Scientist: A lysine on a strand of the target, an ArsR family DNA-binding transcriptional regulator from Peptococcus, meets a cluster of polar and aromatic nanobody side chains.

The target is: MPQIKNHARTLTLSEKDIPFRQMAETLKLLGNANRLMILSILADSPQSVTAIHQLINESTKLSQSSLSQHLALLRAYKIVNFKKHGQRATYYISNDRIIELLKALEAFNSSQE

The starting nanobody is: QVQLVESGGGLVQSGDSLRLSCTASGRTSSIYAMGWYRQAPGKRRELVADIYSGDRTDYADSVKGRFTISRDNTKDTVYLQMNSLKPEDTAVYYCNAFNDETRENYWGKGTQVTVSS

Modelled complex:
Amino acid sequence: MPQIKNHARTLTLSEKDIPFRQMAETLKLLGNANRLMILSILADSPQSVTAIHQLINESTKLSQSSLSQHLALLRAYKIVNFKKHGQRATYYISNDRIIELLKALEAFNSSQE
Amino acid sequence: QVQLVESGGGLVQSGDSLRLSCTASGRTSSIYAMGWYRQAPGKRRELVADIYSGDRTDYADSVKGRFTISRDNTKDTVYLQMNSLKPEDTAVYYCNAFNDETRENYWGKGTQVTVSS
């Protein structure tokens, strides 16, 4: 005997997949310790590339080329951007909601002790 | 497309305070940062202070602890409180607004600040 599916309960997931795929991409972006440190530095204040490099290298070794690749990726996701004046570029967080997400992640980790 | 009107410059003595203000009008919805730059005779224009979205600030080392940038609730007006002024602060002070969508900078006409010893 064939089974009859309830067609009235079928929900298209195509329109609803977009938010979950974007959320997963954001989590993959944040799933890197160096990028989290960069974002923490910028959440405190805007900084030049040289200043970011110096601050992050107080805690870990990161090459300038790796830093540039991380910044390029964060910029491609519109999480950071920069403002130029003269030869200096100052990086800043361009999506302030990322700061709230970082705070929530820190709180979650603290509650797991 | 964005007009900036500065006020508050003038002549003061060393140790005095001044407050600059700058109001943006026009298409201001995408202004992400506003700030102050200064140019002394024979020198390049330099950053004094910027205020970004979320009220994060960036100051030149030479003014840290003496100058404070702030803005009003509408985010269309920025202020620069300049305390403990020194003769080396003498310059034309320009308001700047930065549109992060077009990445364009807008500049005011400047206001003269002169600090005598």

Colleague: That is Lys83, numbering each chain sequentially rather than by an antibody scheme. It forms a salt bridge with binder Asp50, hydrogen-bonds to binder Tyr37 and Asn96, and lies against binder Phe98. All structures here are modelled, so every binding effect is a prediction.

Scientist: True or false: the nanobody mutant Tyr52→Asn + Phe98→Trp binds less tightly than the starting design.

Colleague: True, it is predicted to bind less tightly. Tyr52 in CDR2 rests on target Pro46 and Tyr92, and Phe98 in CDR3 on Lys83 and Tyr92. The mutant has no reliable pose, and neither substitution can be blamed alone.

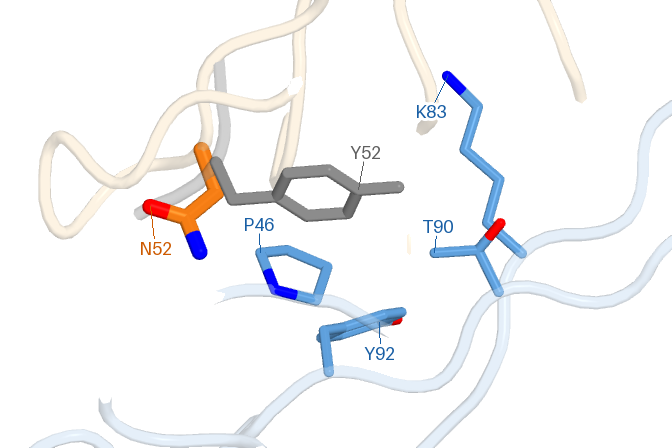
Tyr52→Asn overlaid on the earlier pose near Pro46 and Tyr92, with the old side chain gray, the new orange and target residues blue. Each close-up shows one of several predicted models, with close polar atoms joined by dashes; the text counts only contacts that most of the models share.

Scientist: Does Asp58→Glu favour binding or disfavour it?

Colleague: Neither, the prediction suggests, so Asp58 stays. This CDR2 aspartate grazes target Thr90. The longer glutamate packs against it and hydrogen-bonds to both Thr90 and His85, without evident benefit.

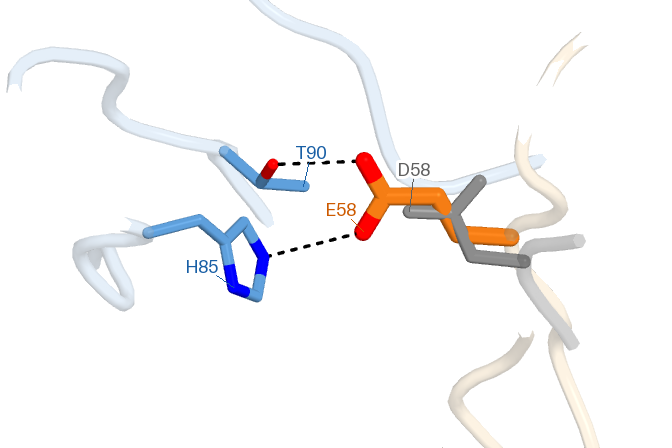
Asp58→Glu beside target His85 and Thr90.

Scientist: Compared with the best design so far, does Asp50→Thr + Arg56→Tyr improve binding?

Colleague: No, predicted binding declines. These CDR2 residues form salt bridges with target Lys83 and Asp96, respectively. The new contacts are uncertain, but neutral replacements cannot keep either charge pair.

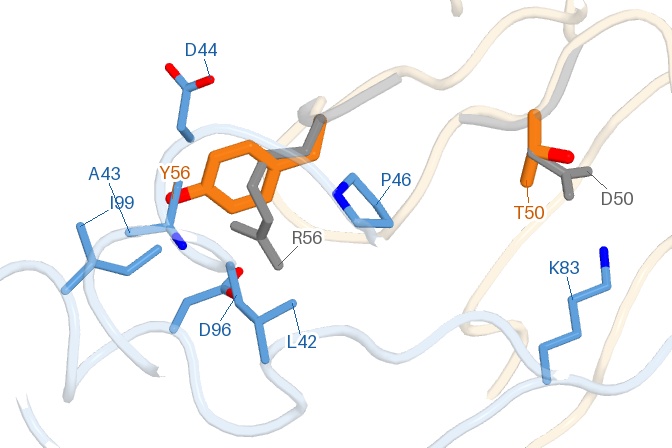
Asp50→Thr + Arg56→Tyr on the earlier pose, near target Pro46, Lys83 and Asp96.

Scientist: How would Tyr32→Asn + Asp50→Tyr change the interaction?

Colleague: It is expected to weaken it. Tyr32 in CDR1 lies against target Tyr92 and Ser94 and hydrogen-bonds to the Ile93 backbone. The mutant cannot be placed confidently, though losing the charge opposite target Lys83 is again a plausible cost.

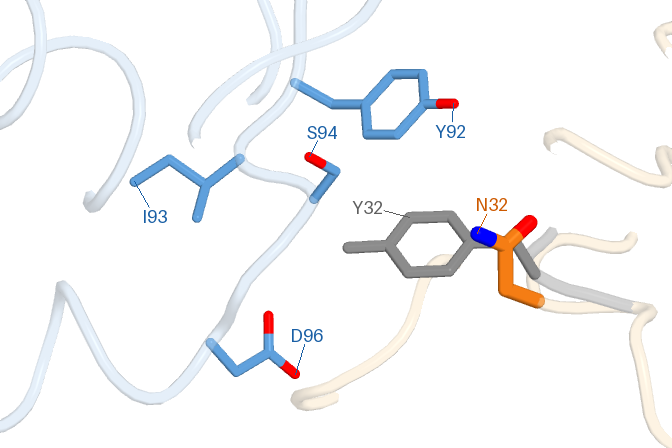
Tyr32→Asn on the earlier pose, near target Tyr92, Ile93 and Ser94.

Scientist: Good or bad for binding: Arg56→Val?

Colleague: Bad, by prediction. Arginine lies along target Pro46 and pairs with Asp96. Valine's placement is unresolved, but this lone substitution suggests that reach, positive charge or both matter here.

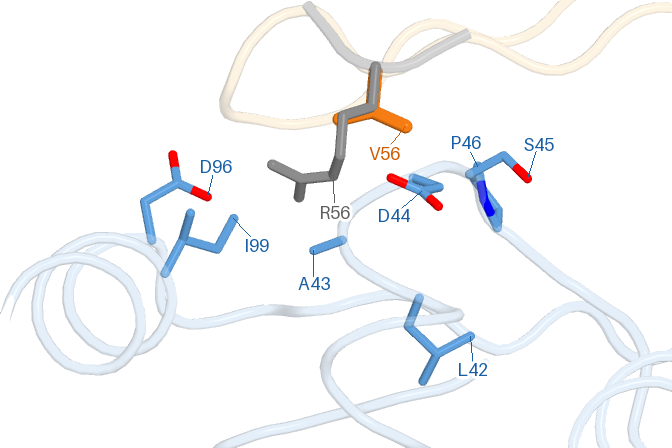
Arg56→Val near target Pro46 and Asp96.

Scientist: True or false: Asp50→His binds less tightly than the best design so far.

Colleague: True, computed binding is weaker, and no dependable pose emerges. Histidine is bulkier and mostly neutral, so it probably cannot replace aspartate as the partner of target Lys83.

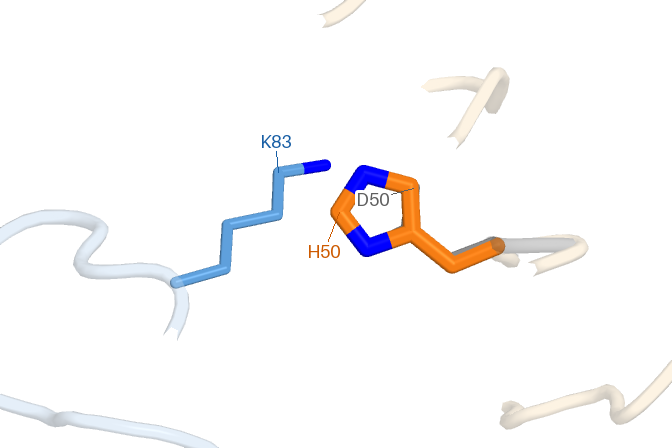
Asp50→His on the earlier pose, beside target Lys83.

Scientist: Does Arg56→Tyr + Arg103→Ile favour binding or disfavour it?

Colleague: It disfavours it in the model, leaving the pose uncertain. Arg103 in CDR3 hydrogen-bonds to target Asn81 and the Phe82 backbone and packs against Phe82, though it sits near the like-charged Arg75. An isoleucine side chain cannot make those bonds, but losing the binder's Arg56 salt bridge could also explain the decline.

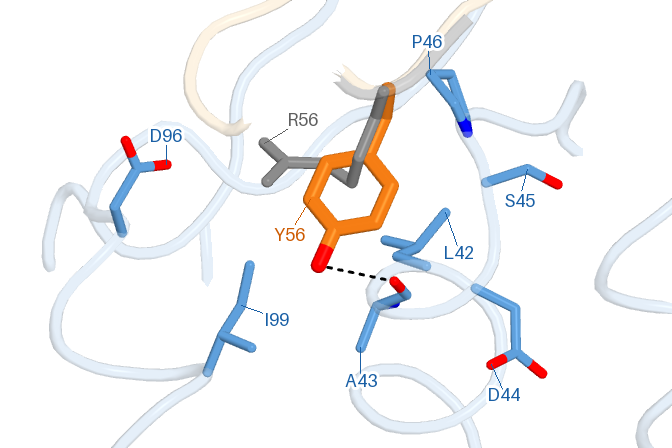
Arg56→Tyr near target Pro46 and Asp96.

Scientist: Does Thr57→Ala + Phe98→Arg improve on the best design so far?

Colleague: No, modelled binding declines. Thr57 in CDR2 only brushes target Ser45 and Pro46. With no trustworthy pose, I can only infer that trading an aromatic ring for a positive charge beside target Lys83 may be costly.

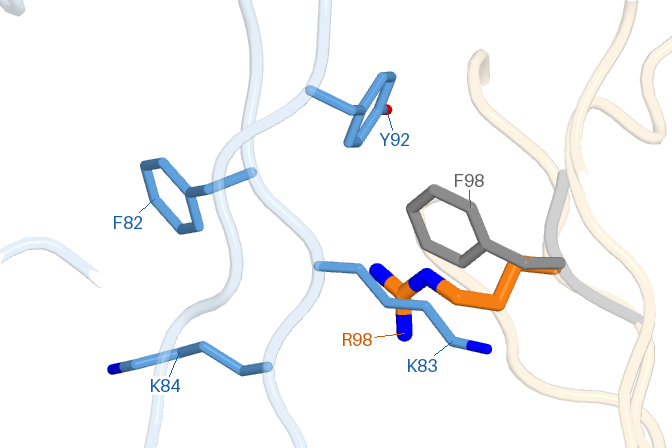
Phe98→Arg on the earlier pose, near target Lys83 and Tyr92.

Scientist: How would Tyr32→Arg + Asp100→Ala change the interaction?

Colleague: It would weaken it, according to the prediction. The mutant gives up the ring lying against target Tyr92 and Ser94, along with a CDR3 carboxylate that lightly touches Asn81 and Tyr92. Its own contacts are unclear, and the two effects cannot be separated.

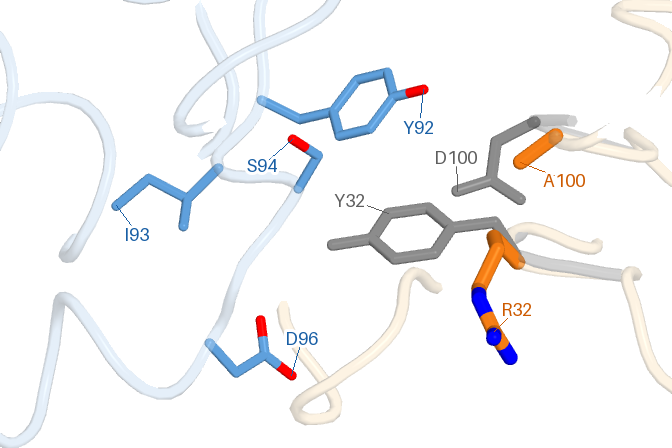
Tyr32→Arg + Asp100→Ala on the earlier pose, with target Tyr92 and Ser94.

Scientist: Good or bad for binding: Arg103→Pro?

Colleague: Bad, as modelled, with no settled pose. Proline cannot reproduce arginine's hydrogen bonds to target Asn81 and Phe82, and its constrained backbone may also distort CDR3.

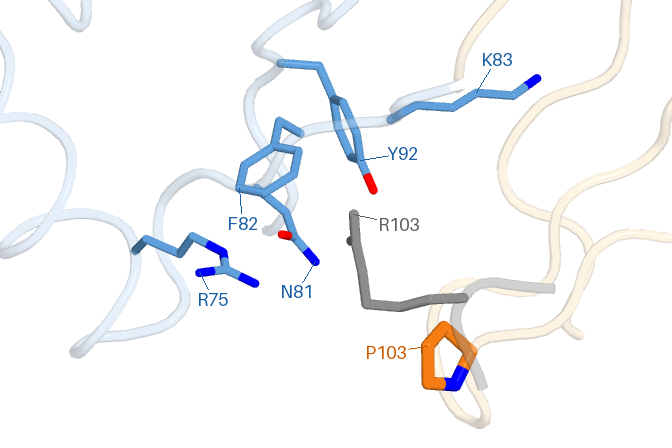
Arg103→Pro near target Arg75, Asn81 and Phe82.

Scientist: True or false: Tyr52→Glu + Ser53→Tyr loosens binding.

Colleague: True, predicted binding is looser. CDR2 loses the ring against target Pro46 and Tyr92, and the small serine that hydrogen-bonds to Asp96. Poorer packing or crowding could be responsible, but the new arrangement is too uncertain to tell.

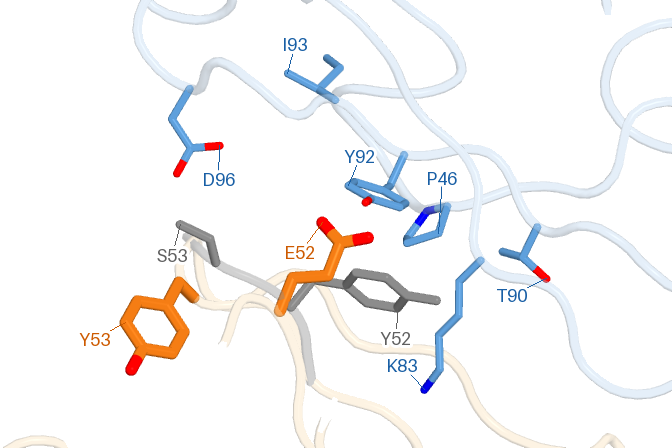
Tyr52→Glu + Ser53→Tyr on the earlier pose, near target Pro46, Tyr92 and Asp96.

Scientist: Does Phe98→Tyr + Asp100→Trp favour binding or disfavour it?

Colleague: It is predicted to disfavour it. Both substitutions add bulk near target Tyr92, and one removes a carboxylate. Without a credible pose, the contacts do not explain the result.

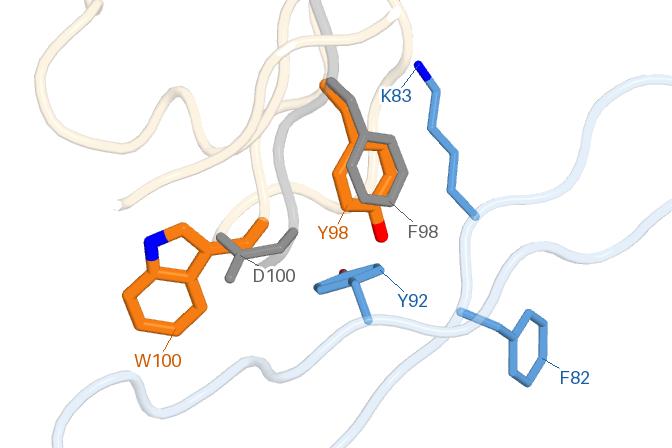
Phe98→Tyr + Asp100→Trp on the earlier pose, with target Phe82, Lys83 and Tyr92.

Scientist: Compared with the best design so far, does Tyr32→Lys improve binding?

Colleague: Yes, predicted binding improves, and Lys32 is carried forward. The local contacts do not explain why: lysine only skims target Tyr92 and Ser94 and loses tyrosine's bond to the Ile93 backbone. In the binder's framework, the Arg45 backbone gains a hydrogen bond to target His85 while Leu47 stops packing there, so the nanobody may settle differently.

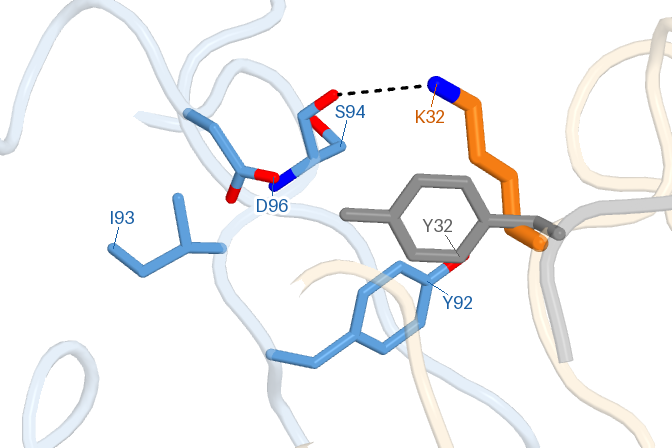
Tyr32→Lys near target Tyr92, Ile93 and Ser94.

Scientist: How would adding Ser53→Thr + Arg103→Gln change the interaction?

Colleague: It is expected to strengthen it, and both are kept. Ser53 by now only grazes target Ile93 and Asp96, and threonine adds a light touch on Ser94. Glutamine keeps the packing and backbone hydrogen bond with target Phe82 but loses the bond to Asn81. Elsewhere, binder Lys32 now packs against target Tyr92, and binder Phe98 against target Phe82. A neutral hydrogen-bond donor may suit the neighbourhood of target Arg75, though neither substitution is tested alone.

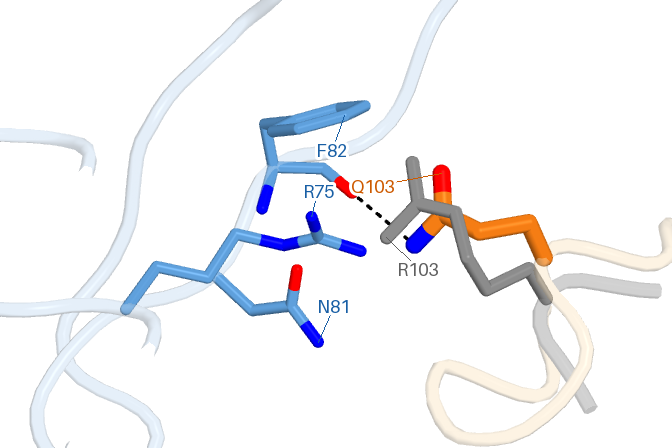
Arg103→Gln near target Arg75, Asn81 and Phe82.

Scientist: Good or bad for binding: Tyr52→Val + Asp100→Ser?

Colleague: Bad, with a large predicted loss. In the best design so far, Tyr52 contacts target Pro46, Lys83 and Tyr92, while Asp100 hydrogen-bonds to target Asn81 and Tyr92. The mutant has no reliable placement, but its shorter side chains probably fall short of these partners.

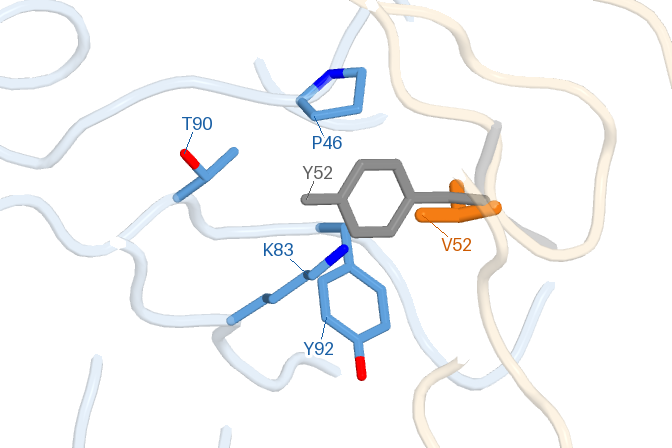
Tyr52→Val on the earlier pose, near target Pro46, Lys83 and Tyr92.

Scientist: True or false: Phe98→Trp + Asn105→Ser binds less tightly than the best design so far.

Colleague: False; it is predicted to bind more tightly, and both are kept. Tryptophan retains the packing against target Lys83 and Tyr92, gives up Phe82, and adds a hydrogen bond to Tyr92 that phenylalanine's ring cannot make. Asn105 in CDR3 brushes target Lys83 and Lys84, and serine only Lys83. Binder Lys32 gains a hydrogen bond to the target's Ser94 backbone, and binder Asp100 packs against target Asn81 and Tyr92. Tryptophan also appears in the weaker mutant containing Tyr52→Asn, so the accompanying changes seem to matter, and the credit here belongs to the pair.

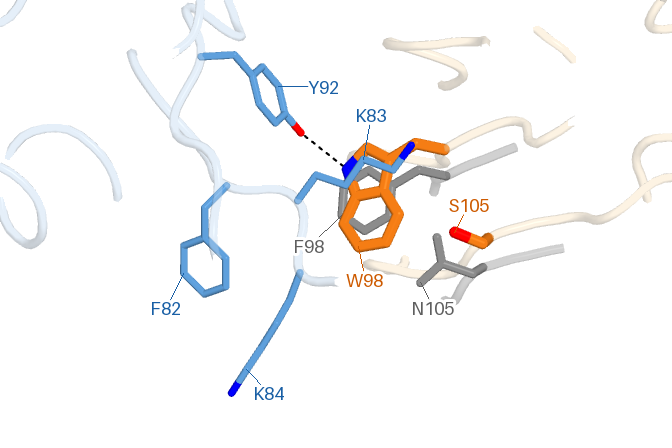
Phe98→Trp + Asn105→Ser near target Phe82, Lys83, Lys84 and Tyr92.

Scientist: Which design is best overall?

Colleague: The one carrying Tyr32→Lys + Ser53→Thr + Phe98→Trp + Arg103→Gln + Asn105→Ser. Its predicted binding is far better than the starting design's, with moderate confidence in the modelled interface.

Its sequence is: QVQLVESGGGLVQSGDSLRLSCTASGRTSSIKAMGWYRQAPGKRRELVADIYTGDRTDYADSVKGRFTISRDNTKDTVYLQMNSLKPEDTAVYYCNAWNDETQESYWGKGTQVTVSS

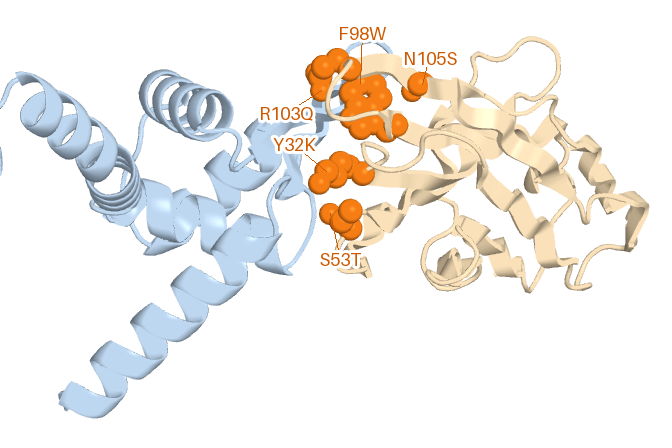
The whole final complex, with the target pale blue, the binder pale orange and side chains that differ from the start as orange spheres.

Scientist: What does this target want from a binder?

Colleague: The predictions favour two charge pairs: binder Asp50 with target Lys83, and binder Arg56 with target Asp96. Binder Tyr37 and Asn96 add hydrogen bonds to that lysine, and binder Asp58 pairs with target Arg88 in the final model. They also favour aromatic rings around target Tyr92, with tyrosine at binder position 52 and tryptophan at 98, the latter alongside Ser105.

Around that core, they favour polar binder side chains: Lys32 reaching the target's Ser94 backbone, Asp100 bonding to target Asn81 and Tyr92, and Gln103, introduced with Thr53, bonding to the target's Phe82 backbone.

They argue most directly against replacing the binder's Asp50 or Arg56, or putting proline at 103. Replacing its Tyr52 or Asp100, or putting arginine at 98, also looks unfavourable, although that evidence comes only from paired substitutions.